The antibody Fv covered a lysine-rich surface of the ribonuclease P protein component, running from a helix with two exposed phenylalanines across several strands to a basic loop.

Target sequence: MLNKKERLTKKEFDRFFSSGRRFHSPLFTLIHSQETSFHGAVVVGKKVFKRAVDRNRLRRRLYNILYRLSRESEQSGVYIILTKPQAGMVSFDELKKALESLVTQSLKTRT

Starting design: VH: QVQLQESGPGLVKPSQTLSLTCSFSGFSLSSNPYAIGWIRQPSGKGLEWLAHIFSSGITNYNPSLKSRLTISKDTSKNQVSLKITSVTAADTAVYFCAHEDSVEKFIDYWGQGTLVTVSS VL: DIQMTQSTSSLSASVGDRVTITCRASQSLVNEVNWYQQKPGKAVKLLIYYASNLESGVPSRFSGSGSGTDYTLTISSLQQEDFATYFCQQFYDTPYTFGQGTKLEIK

Predicted structure:
Amino acid sequence: MLNKKERLTKKEFDRFFSSGRRFHSPLFTLIHSQETSFHGAVVVGKKVFKRAVDRNRLRRRLYNILYRLSRESEQSGVYIILTKPQAGMVSFDELKKALESLVTQSLKTRT
Amino acid sequence: QVQLQESGPGLVKPSQTLSLTCSFSGFSLSSNPYAIGWIRQPSGKGLEWLAHIFSSGITNYNPSLKSRLTISKDTSKNQVSLKITSVTAADTAVYFCAHEDSVEKFIDYWGQGTLVTVSS
Amino acid sequence: DIQMTQSTSSLSASVGDRVTITCRASQSLVNEVNWYQQKPGKAVKLLIYYASNLESGVPSRFSGSGSGTDYTLTISSLQQEDFATYFCQQFYDTPYTFGQGTKLEIK
Repeated sequence: MLNKKERLTKKEFDRFFSSGRRFHSPLFTLIHSQETSFHGAVVVGKKVFKRAVDRNRLRRRLYNILYRLSRESEQSGVYIILTKPQAGMVSFDELKKALESLVTQSLKTRT
Repeated sequence: QVQLQESGPGLVKPSQTLSLTCSFSGFSLSSNPYAIGWIRQPSGKGLEWLAHIFSSGITNYNPSLKSRLTISKDTSKNQVSLKITSVTAADTAVYFCAHEDSVEKFIDYWGQGTLVTVSS
Repeated sequence: DIQMTQSTSSLSASVGDRVTITCRASQSLVNEVNWYQQKPGKAVKLLIYYASNLESGVPSRFSGSGSGTDYTLTISSLQQEDFATYFCQQFYDTPYTFGQGTKLEIK
């Protein structure tokens, strides 16, 4: 899980949600902004899971992936992950692979 | 329950500024990454998205009209306003305000629309 | 800007018919396409989100399919209340754009 300083405030979330570059995949939309420090947010909508306990479990798993990526590579910047309904229909291994691929894609398109 | 209501002038003369207001209830623009958007429909034609404003105050505009459009909000009144400058007959349309769910990526609630006619 | 094209502007059909309405995007959208229903004097209604997911309260005779650039709305057995105008819409990137609409009329 990300520590308090690595999470976004509501004001920061709204700003970066609106201004960031979008990267799309079948399971997620990644909103990325170049910043000097690492920040992350994971959004799991009600269309993915009806029960809050299921949404919170998925959110924690995705935060763990994002945390590992931030520590294991030269990741800085703001990463907002929006989940799509299809994300509730696939295995965790598929989610992990898809998210890692999308984050990698966001780093390659700097120019 | 979510409700949106447009209000506008009905008739506007060419070259004047069209002002529209969206009054809403049943949700808070200050609590989640929602936006209020404006969409118009000329008689017998398709839908054209014009602009939206987030709870943060960040806006996006349709580039084809961006120089003529201004969207703003008044959170204390639960209102969003749209202005269109230098109107012509091509701006005659039914104008809708709508609630955009930017997390789920759809428009889930629409107002009933208000007709604006641009005529001399 | 992403263009959404509904090549058929009107379609005549009878109650009980299977109806298909097509929408083509100018680029791949990864299923970020919605379908709306518009009737005179009524608020526009969301029918389908993310290309294939049925909105709550929408009858099961409505379905959506497609991927990439090609998306389809299907009504499996047309009912009297289904005569309306139908729009596809992309929520991929601003400006959000709509197809031109397809008016479904009684034959």

Structures and outcomes alike were computed, and no assay decided any of them. Binder residues are marked VH or VL and numbered sequentially along each chain, while unmarked residues belong to the target. Each variant was made from, and compared with, the incumbent, the best design up to that point.

## Variant 1

Asparagine stood in place of VH Phe54, lysine in place of VH Ser56 and threonine in place of VL Glu32. The phenylalanine had rested on Phe17 and Ser18 and the serine on Asp14, while the glutamate had hydrogen-bonded to His24 and Thr29 and formed a salt bridge with Lys84. Predicted affinity fell steeply. No reliable pose emerged, but lost aromatic packing and a lost charge pair were both plausible causes.

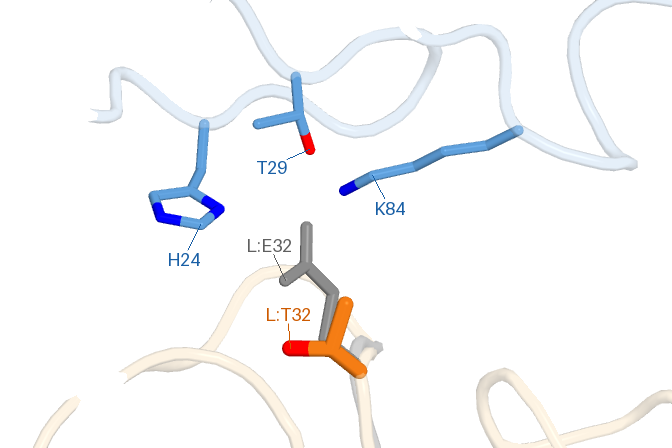
Threonine (orange) in place of VL Glu32 (gray), laid onto the incumbent's pose, with the target's His24, Thr29 and Lys84 (blue). Dashes in these pictures mark polar contacts in a single prediction; the text goes by what most predictions agree on, which may be fewer bonds.

## Variant 2

Lysine in place of VH Pro33, which had touched Phe13 and Phe17, came with glutamine in place of VL Glu55, the salt-bridge partner of Lys47. The fall in predicted affinity was large, and the complex became uncertain. A charge beside two aromatic rings may have been costly, as may the loss of the acid.

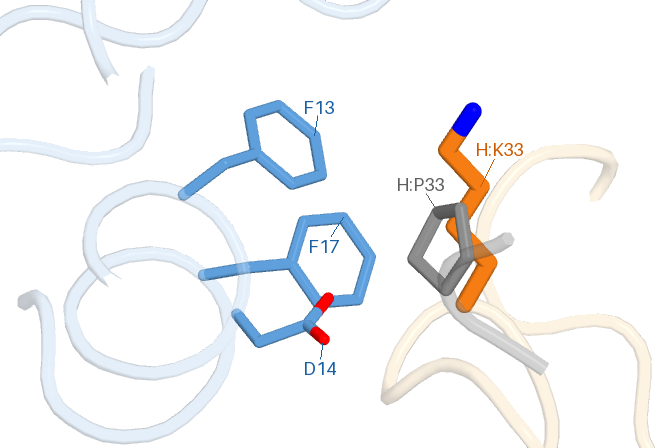
Lysine in place of VH Pro33, with Phe13, Asp14 and Phe17.

## Variant 3

Alanine went in place of VL Glu32, the partner of His24, Thr29 and Lys84, and isoleucine in place of VL Tyr49, a framework residue lying against Lys47 and Pro85. Predicted affinity dropped sharply, leaving no trustworthy pose. Removing either the carboxylate or the broad ring could have been responsible.

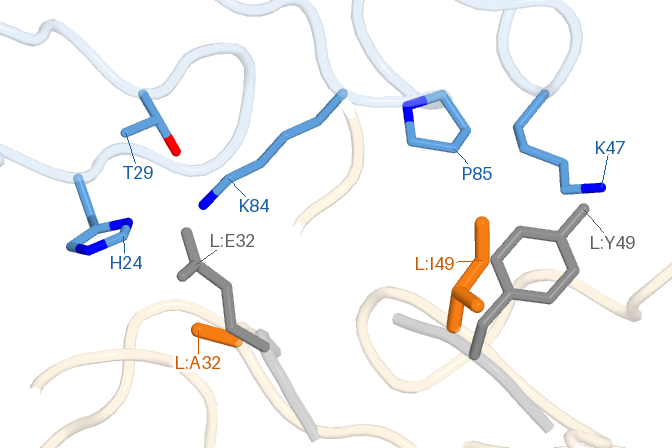
Alanine in place of VL Glu32 and isoleucine in place of VL Tyr49, with His24, Lys47, Lys84 and Pro85.

## Variant 4

The changes were alanine in place of VH Ile58, which had met Arg15 and Ser18, phenylalanine in place of VH Ser102, beside Phe17, and aspartate in place of VL Glu32, opposite Lys84. Predicted affinity held about level, and the starting design stayed. The alanine only grazed Ser18, the new ring met Phe17, and the aspartate kept the salt bridge without the hydrogen bonds. Gains and losses may have cancelled.

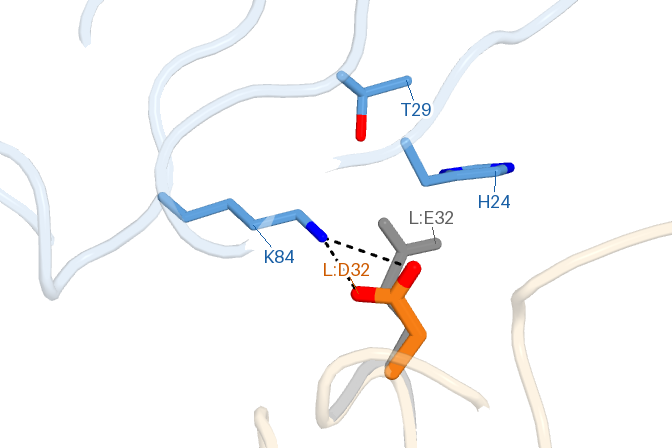
Aspartate in place of VL Glu32, with His24, Thr29 and Lys84.

## Variant 5

The sole change was phenylalanine in place of VH Pro33, the CDR-H1 residue against Phe13 and Phe17. Predicted affinity scarcely moved, so it was not kept. The ring touched Phe13 and Val43, apparently trading one hydrophobic contact for another.

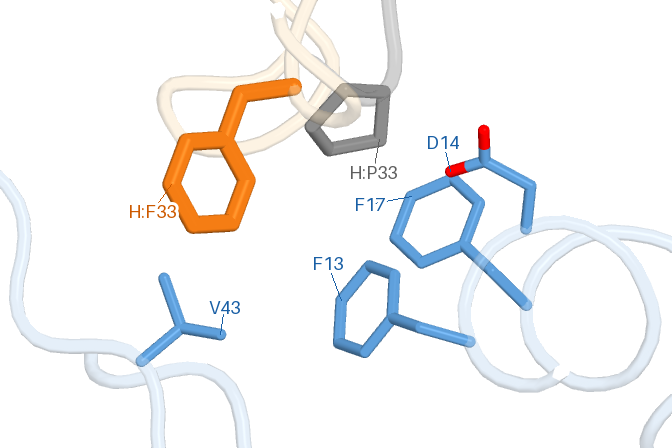
Phenylalanine in place of VH Pro33, with Phe13, Phe17 and Val43.

## Variant 6

This variant had glutamate in place of VH Ser55, serine in place of VH Glu104 and arginine in place of VL Glu55. The old residues had, respectively, brushed Asp14, held the loop from Gly45 to Lys47, and paired with Lys47. Predicted affinity fell heavily. No dependable structure resulted, though charge offered an explanation: an acid arrived near Asp14, while the basic loop lost two acidic partners and faced an arginine.

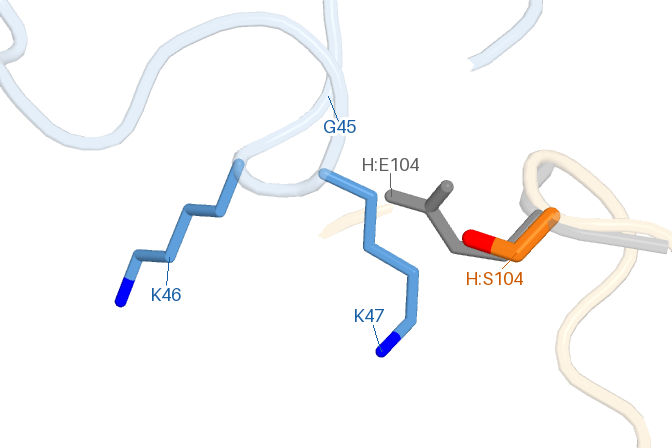
Serine in place of VH Glu104, with Gly45, Lys46 and Lys47.

## Variant 7

Isoleucine came in place of VL Val30, tyrosine in place of VL Glu32 and histidine in place of VL Tyr50. Together the originals had covered His24 to Pro26, Thr29, Lys84 and Pro85. A large fall in predicted affinity followed, and the binder could not be placed with confidence. Losing the acid opposite Lys84 was again a suspect, though not an isolated one.

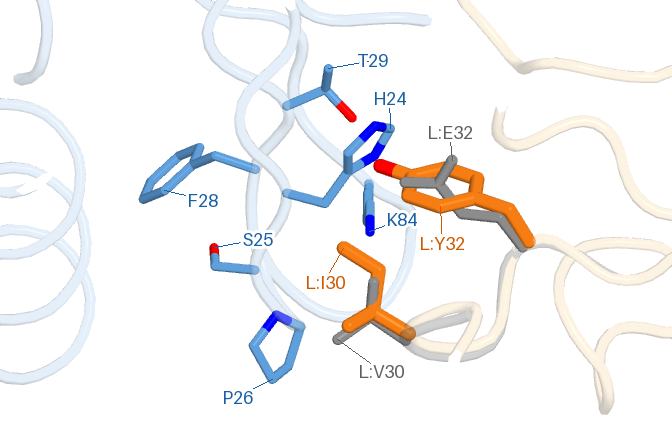
Tyrosine in place of VL Glu32 and isoleucine in place of VL Val30, laid onto the incumbent's pose, with His24, Pro26 and Lys84.

## Variant 8

Valine in place of VH Ile58, which had touched Arg15 and Ser18, accompanied aspartate in place of VL Glu32, the partner of His24, Thr29 and Lys84. Predicted affinity rose, and this became the incumbent. The valine retained Ser18 and the aspartate its salt bridge, while hydrogen bonds appeared from VH Ser56 to Ser18 and from VH Lys105 to His24. Shorter side chains of the same chemistry perhaps let their neighbours settle closer.

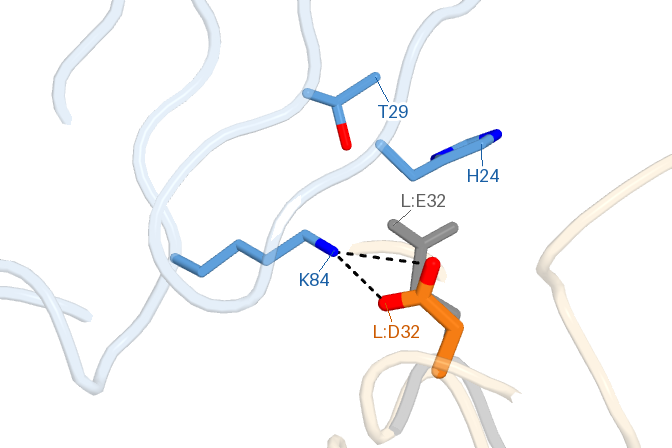
Aspartate in place of VL Glu32, with His24, Thr29 and Lys84.

## Variant 9

Leucine in place of VH Phe54, on Phe17 and Ser18, joined asparagine in place of VH Glu104, on the basic loop, and leucine in place of VL Asn53, on Pro85. Predicted affinity fell. VL Leu53 still met Pro85, but both new VH residues only skimmed the target. Looser packing and the lost hydrogen bond to the Lys46 backbone were likely contributors.

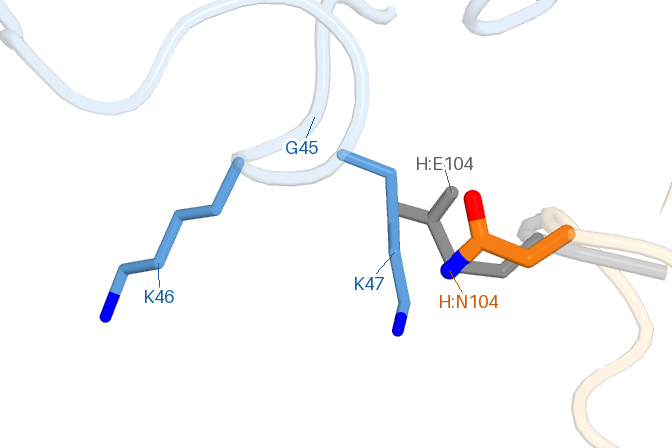
Asparagine in place of VH Glu104, with Gly45, Lys46 and Lys47.

## Variant 10

Glutamate went in place of VH Pro33, against Phe13 and Phe17, and isoleucine in place of VH Val58, against Ser18. Predicted affinity fell far below the incumbent's. The isoleucine kept Ser18, but VH Phe54 and VH Ser56 lost it, and the glutamate hardly engaged the rings. As with lysine earlier, a charge seemed ill suited to this hydrophobic patch.

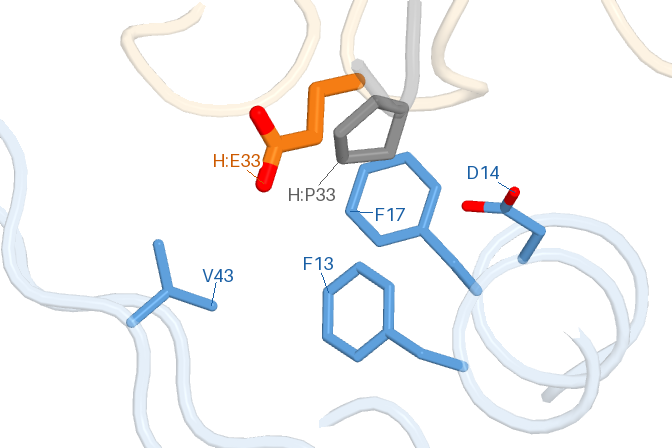
Glutamate in place of VH Pro33, with Phe13, Phe17 and Val43.

## Variant 11

Isoleucine was tried alone in place of VH Ser102, the CDR-H3 residue on Phe17. Predicted affinity rose, and the change was kept. The isoleucine still met Phe17, but the pose shifted, bringing CDR-H2 against Lys10, Lys11 and Asp14 at the expense of contacts with Ser18. A branched hydrocarbon probably suited the aromatic ring better than a small hydroxyl had.

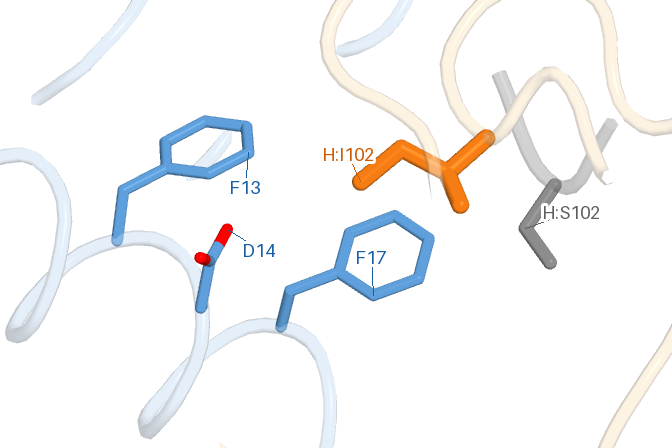
Isoleucine in place of VH Ser102, with Phe13, Asp14 and Phe17.

## Variant 12

Threonine in place of VH Glu104 and aspartate in place of VL Glu55 altered two partners of Lys47, while tryptophan in place of VL Val30 altered the residue covering His24 to Pro26. Predicted affinity dropped steeply. The tryptophan preserved the valine's contacts, but the threonine merely brushed Gly45 and the aspartate made no lasting contact. Release of the basic loop was the likely cause, with the shorter acid apparently unable to reach Lys47.

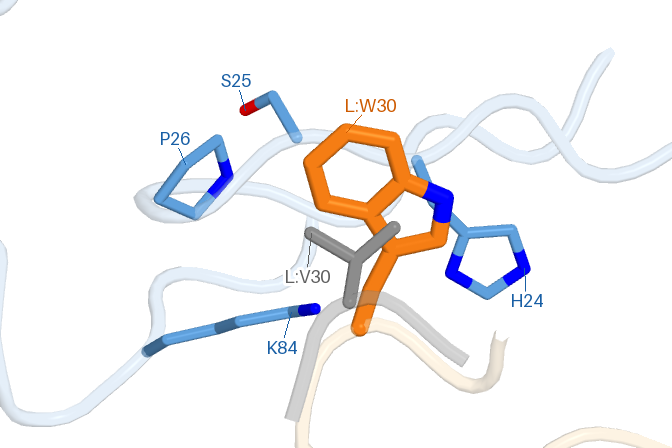
Tryptophan in place of VL Val30, with His24, Ser25, Pro26 and Lys84.

## Variant 13

Glycine stood in place of VH Ser56, which had touched Lys11 and hydrogen-bonded to Asp14, and arginine in place of VL Tyr92, which had lain against His24. The result was a sharp fall in predicted affinity. The arginine still met His24, but the bond to Asp14 vanished, as did one from VH Ser55 to Lys10. A looser hold on the helix, or added positive charge near a basic surface, could have explained it.

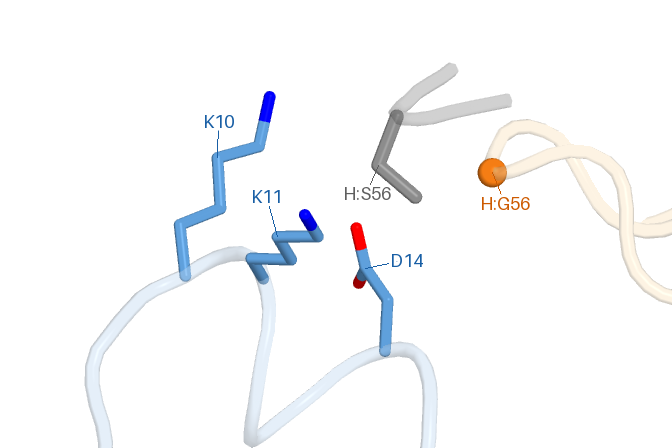
Glycine in place of VH Ser56, with Lys10, Lys11 and Asp14.

## Variant 14

Glutamine in place of VH Asn60, a hydrogen-bond partner of Ser18, came with alanine in place of VH Val103, which had rested on Val43. Predicted affinity rose, and both passed into the incumbent. The glutamine lay against Ser18 and bonded to its backbone, whereas the alanine only grazed Val43 and Thr83. The longer amide may have helped; the contacts showed no benefit from the alanine.

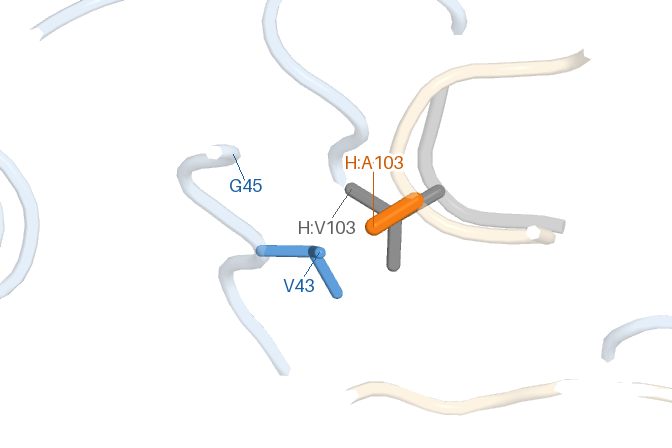
Alanine in place of VH Val103, with Val43 and Gly45.

## Variant 15

Tyrosine went in place of VH Leu29, in faint contact with Lys10, and glutamine in place of VL Tyr49, on Lys47 and Pro85. Predicted affinity declined. The new tyrosine found no steady partner, and the glutamine kept only Lys47. Because VH Glu104 and VH Phe106 lost contact with that lysine, the old ring may have helped to position it.

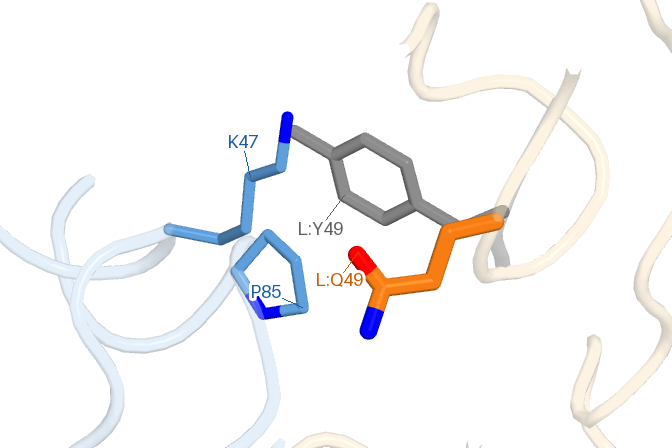
Glutamine in place of VL Tyr49, with Lys47 and Pro85.

## Variant 16

The one change was aspartate in place of VL Val30, which had covered His24, Ser25 and Pro26. Predicted affinity fell. The residue's backbone hydrogen bond to Lys84 survived, but its packing shrank to Ser25, suggesting that nonpolar bulk mattered more here than another negative charge.

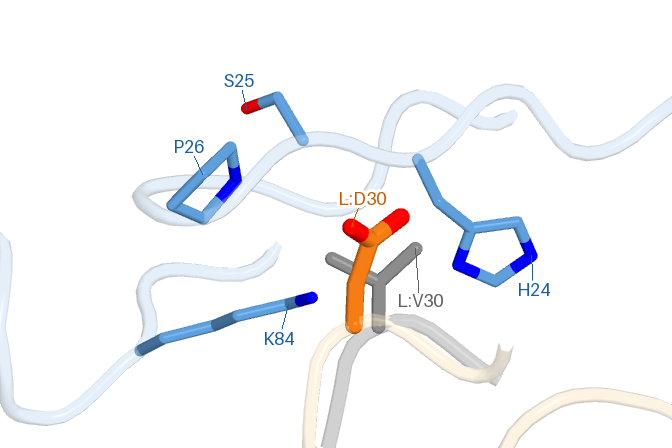
Aspartate in place of VL Val30, with His24, Ser25, Pro26 and Lys84.

## Variant 17

Phenylalanine came in place of VH Pro33, on Phe13, aspartate in place of VH Glu104, on the basic loop, and glutamine in place of VH Lys105, on Thr29 and Leu82. Predicted affinity rose, and all three were kept. The ring added Val43, the aspartate preserved the loop contacts, and the glutamine hydrogen-bonded to Arg22 instead of Thr29. New hydrogen bonds ran from the binder's backbone to Lys10, Arg22 and His24, although VL Asp93 lost its salt bridge with Arg22. Since the phenylalanine alone had been neutral earlier, shedding a positive charge near Arg22 was a plausible but unproven explanation.

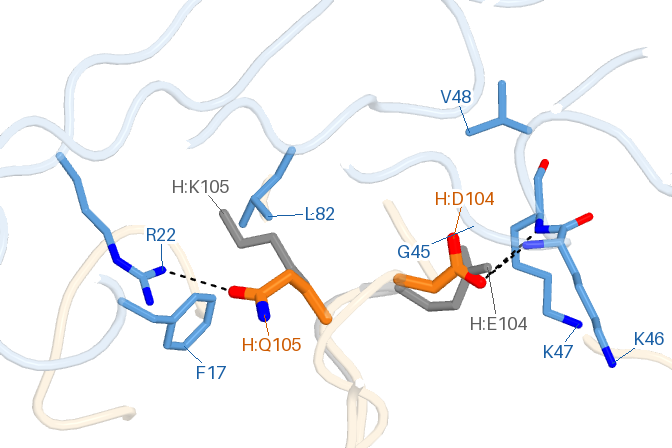
Aspartate in place of VH Glu104 and glutamine in place of VH Lys105, with Arg22, Gly45, Lys46, Lys47 and Leu82.

## Variant 18

Glutamate in place of VH Val58, against Asp14 and Arg15, accompanied threonine in place of VH Gln60, on Ser18. Predicted affinity was essentially unchanged, and the incumbent stayed. The glutamate touched the same residues and the threonine hydrogen-bonded to Ser18, so this edge of the interface appeared tolerant.

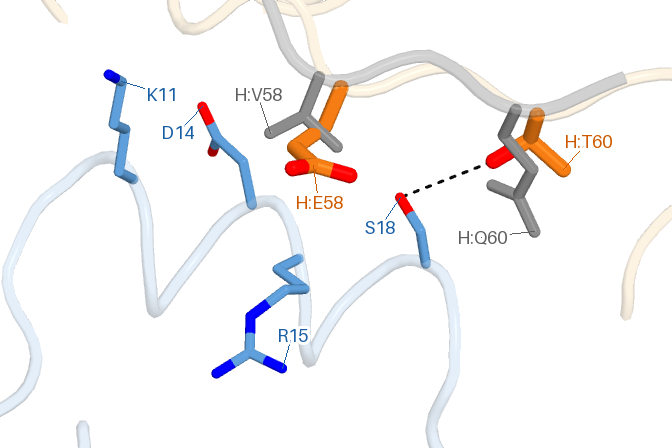
Glutamate in place of VH Val58 and threonine in place of VH Gln60, with Asp14, Arg15 and Ser18.

## The resulting design

Variant 17 was the best overall, with a confidently modelled interface and a predicted affinity far above that of the start. It carried VH Phe33, VH Val58, VH Gln60, VH Ile102, VH Ala103, VH Asp104, VH Gln105 and VL Asp32.

Final sequence: VH: QVQLQESGPGLVKPSQTLSLTCSFSGFSLSSNFYAIGWIRQPSGKGLEWLAHIFSSGVTQYNPSLKSRLTISKDTSKNQVSLKITSVTAADTAVYFCAHEDIADQFIDYWGQGTLVTVSS VL: DIQMTQSTSSLSASVGDRVTITCRASQSLVNDVNWYQQKPGKAVKLLIYYASNLESGVPSRFSGSGSGTDYTLTISSLQQEDFATYFCQQFYDTPYTFGQGTKLEIK

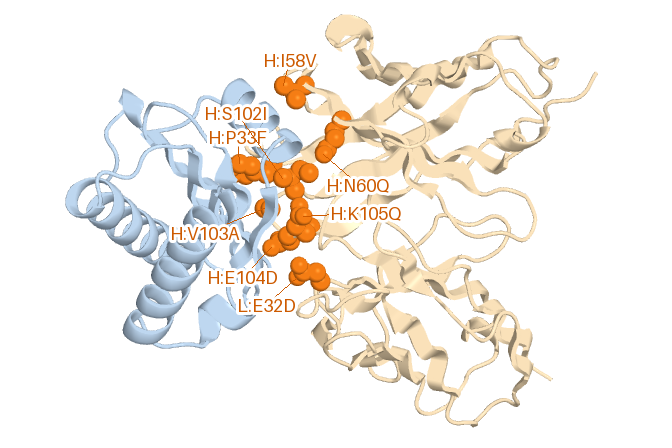
The final complex, with the target pale blue, the binder pale orange and the side chains that differ from the start as orange spheres.

The predictions favored acids facing the target's lysines: aspartate or glutamate at VL 32 for Lys84, glutamate at VL 55 for Lys47, and either acid at VH 104 for the basic loop's backbone. They favored nonpolar side chains at VH 33, VH 54 and VH 102 around Phe13 and Phe17, and at VL 30 over His24 to Pro26. Tyrosine at VL 49 and neutral hydrogen-bonding residues at VH 56, VH 60 and VH 105 completed the preferred surface, while VH 58 tolerated variety.

They disfavored charge at VH 33, aspartate at VL 30, and loss of the three acids or of the contacting rings. Only the preferences at VH 102 and VL 30 rested on single changes; the others were inferred from changes made together.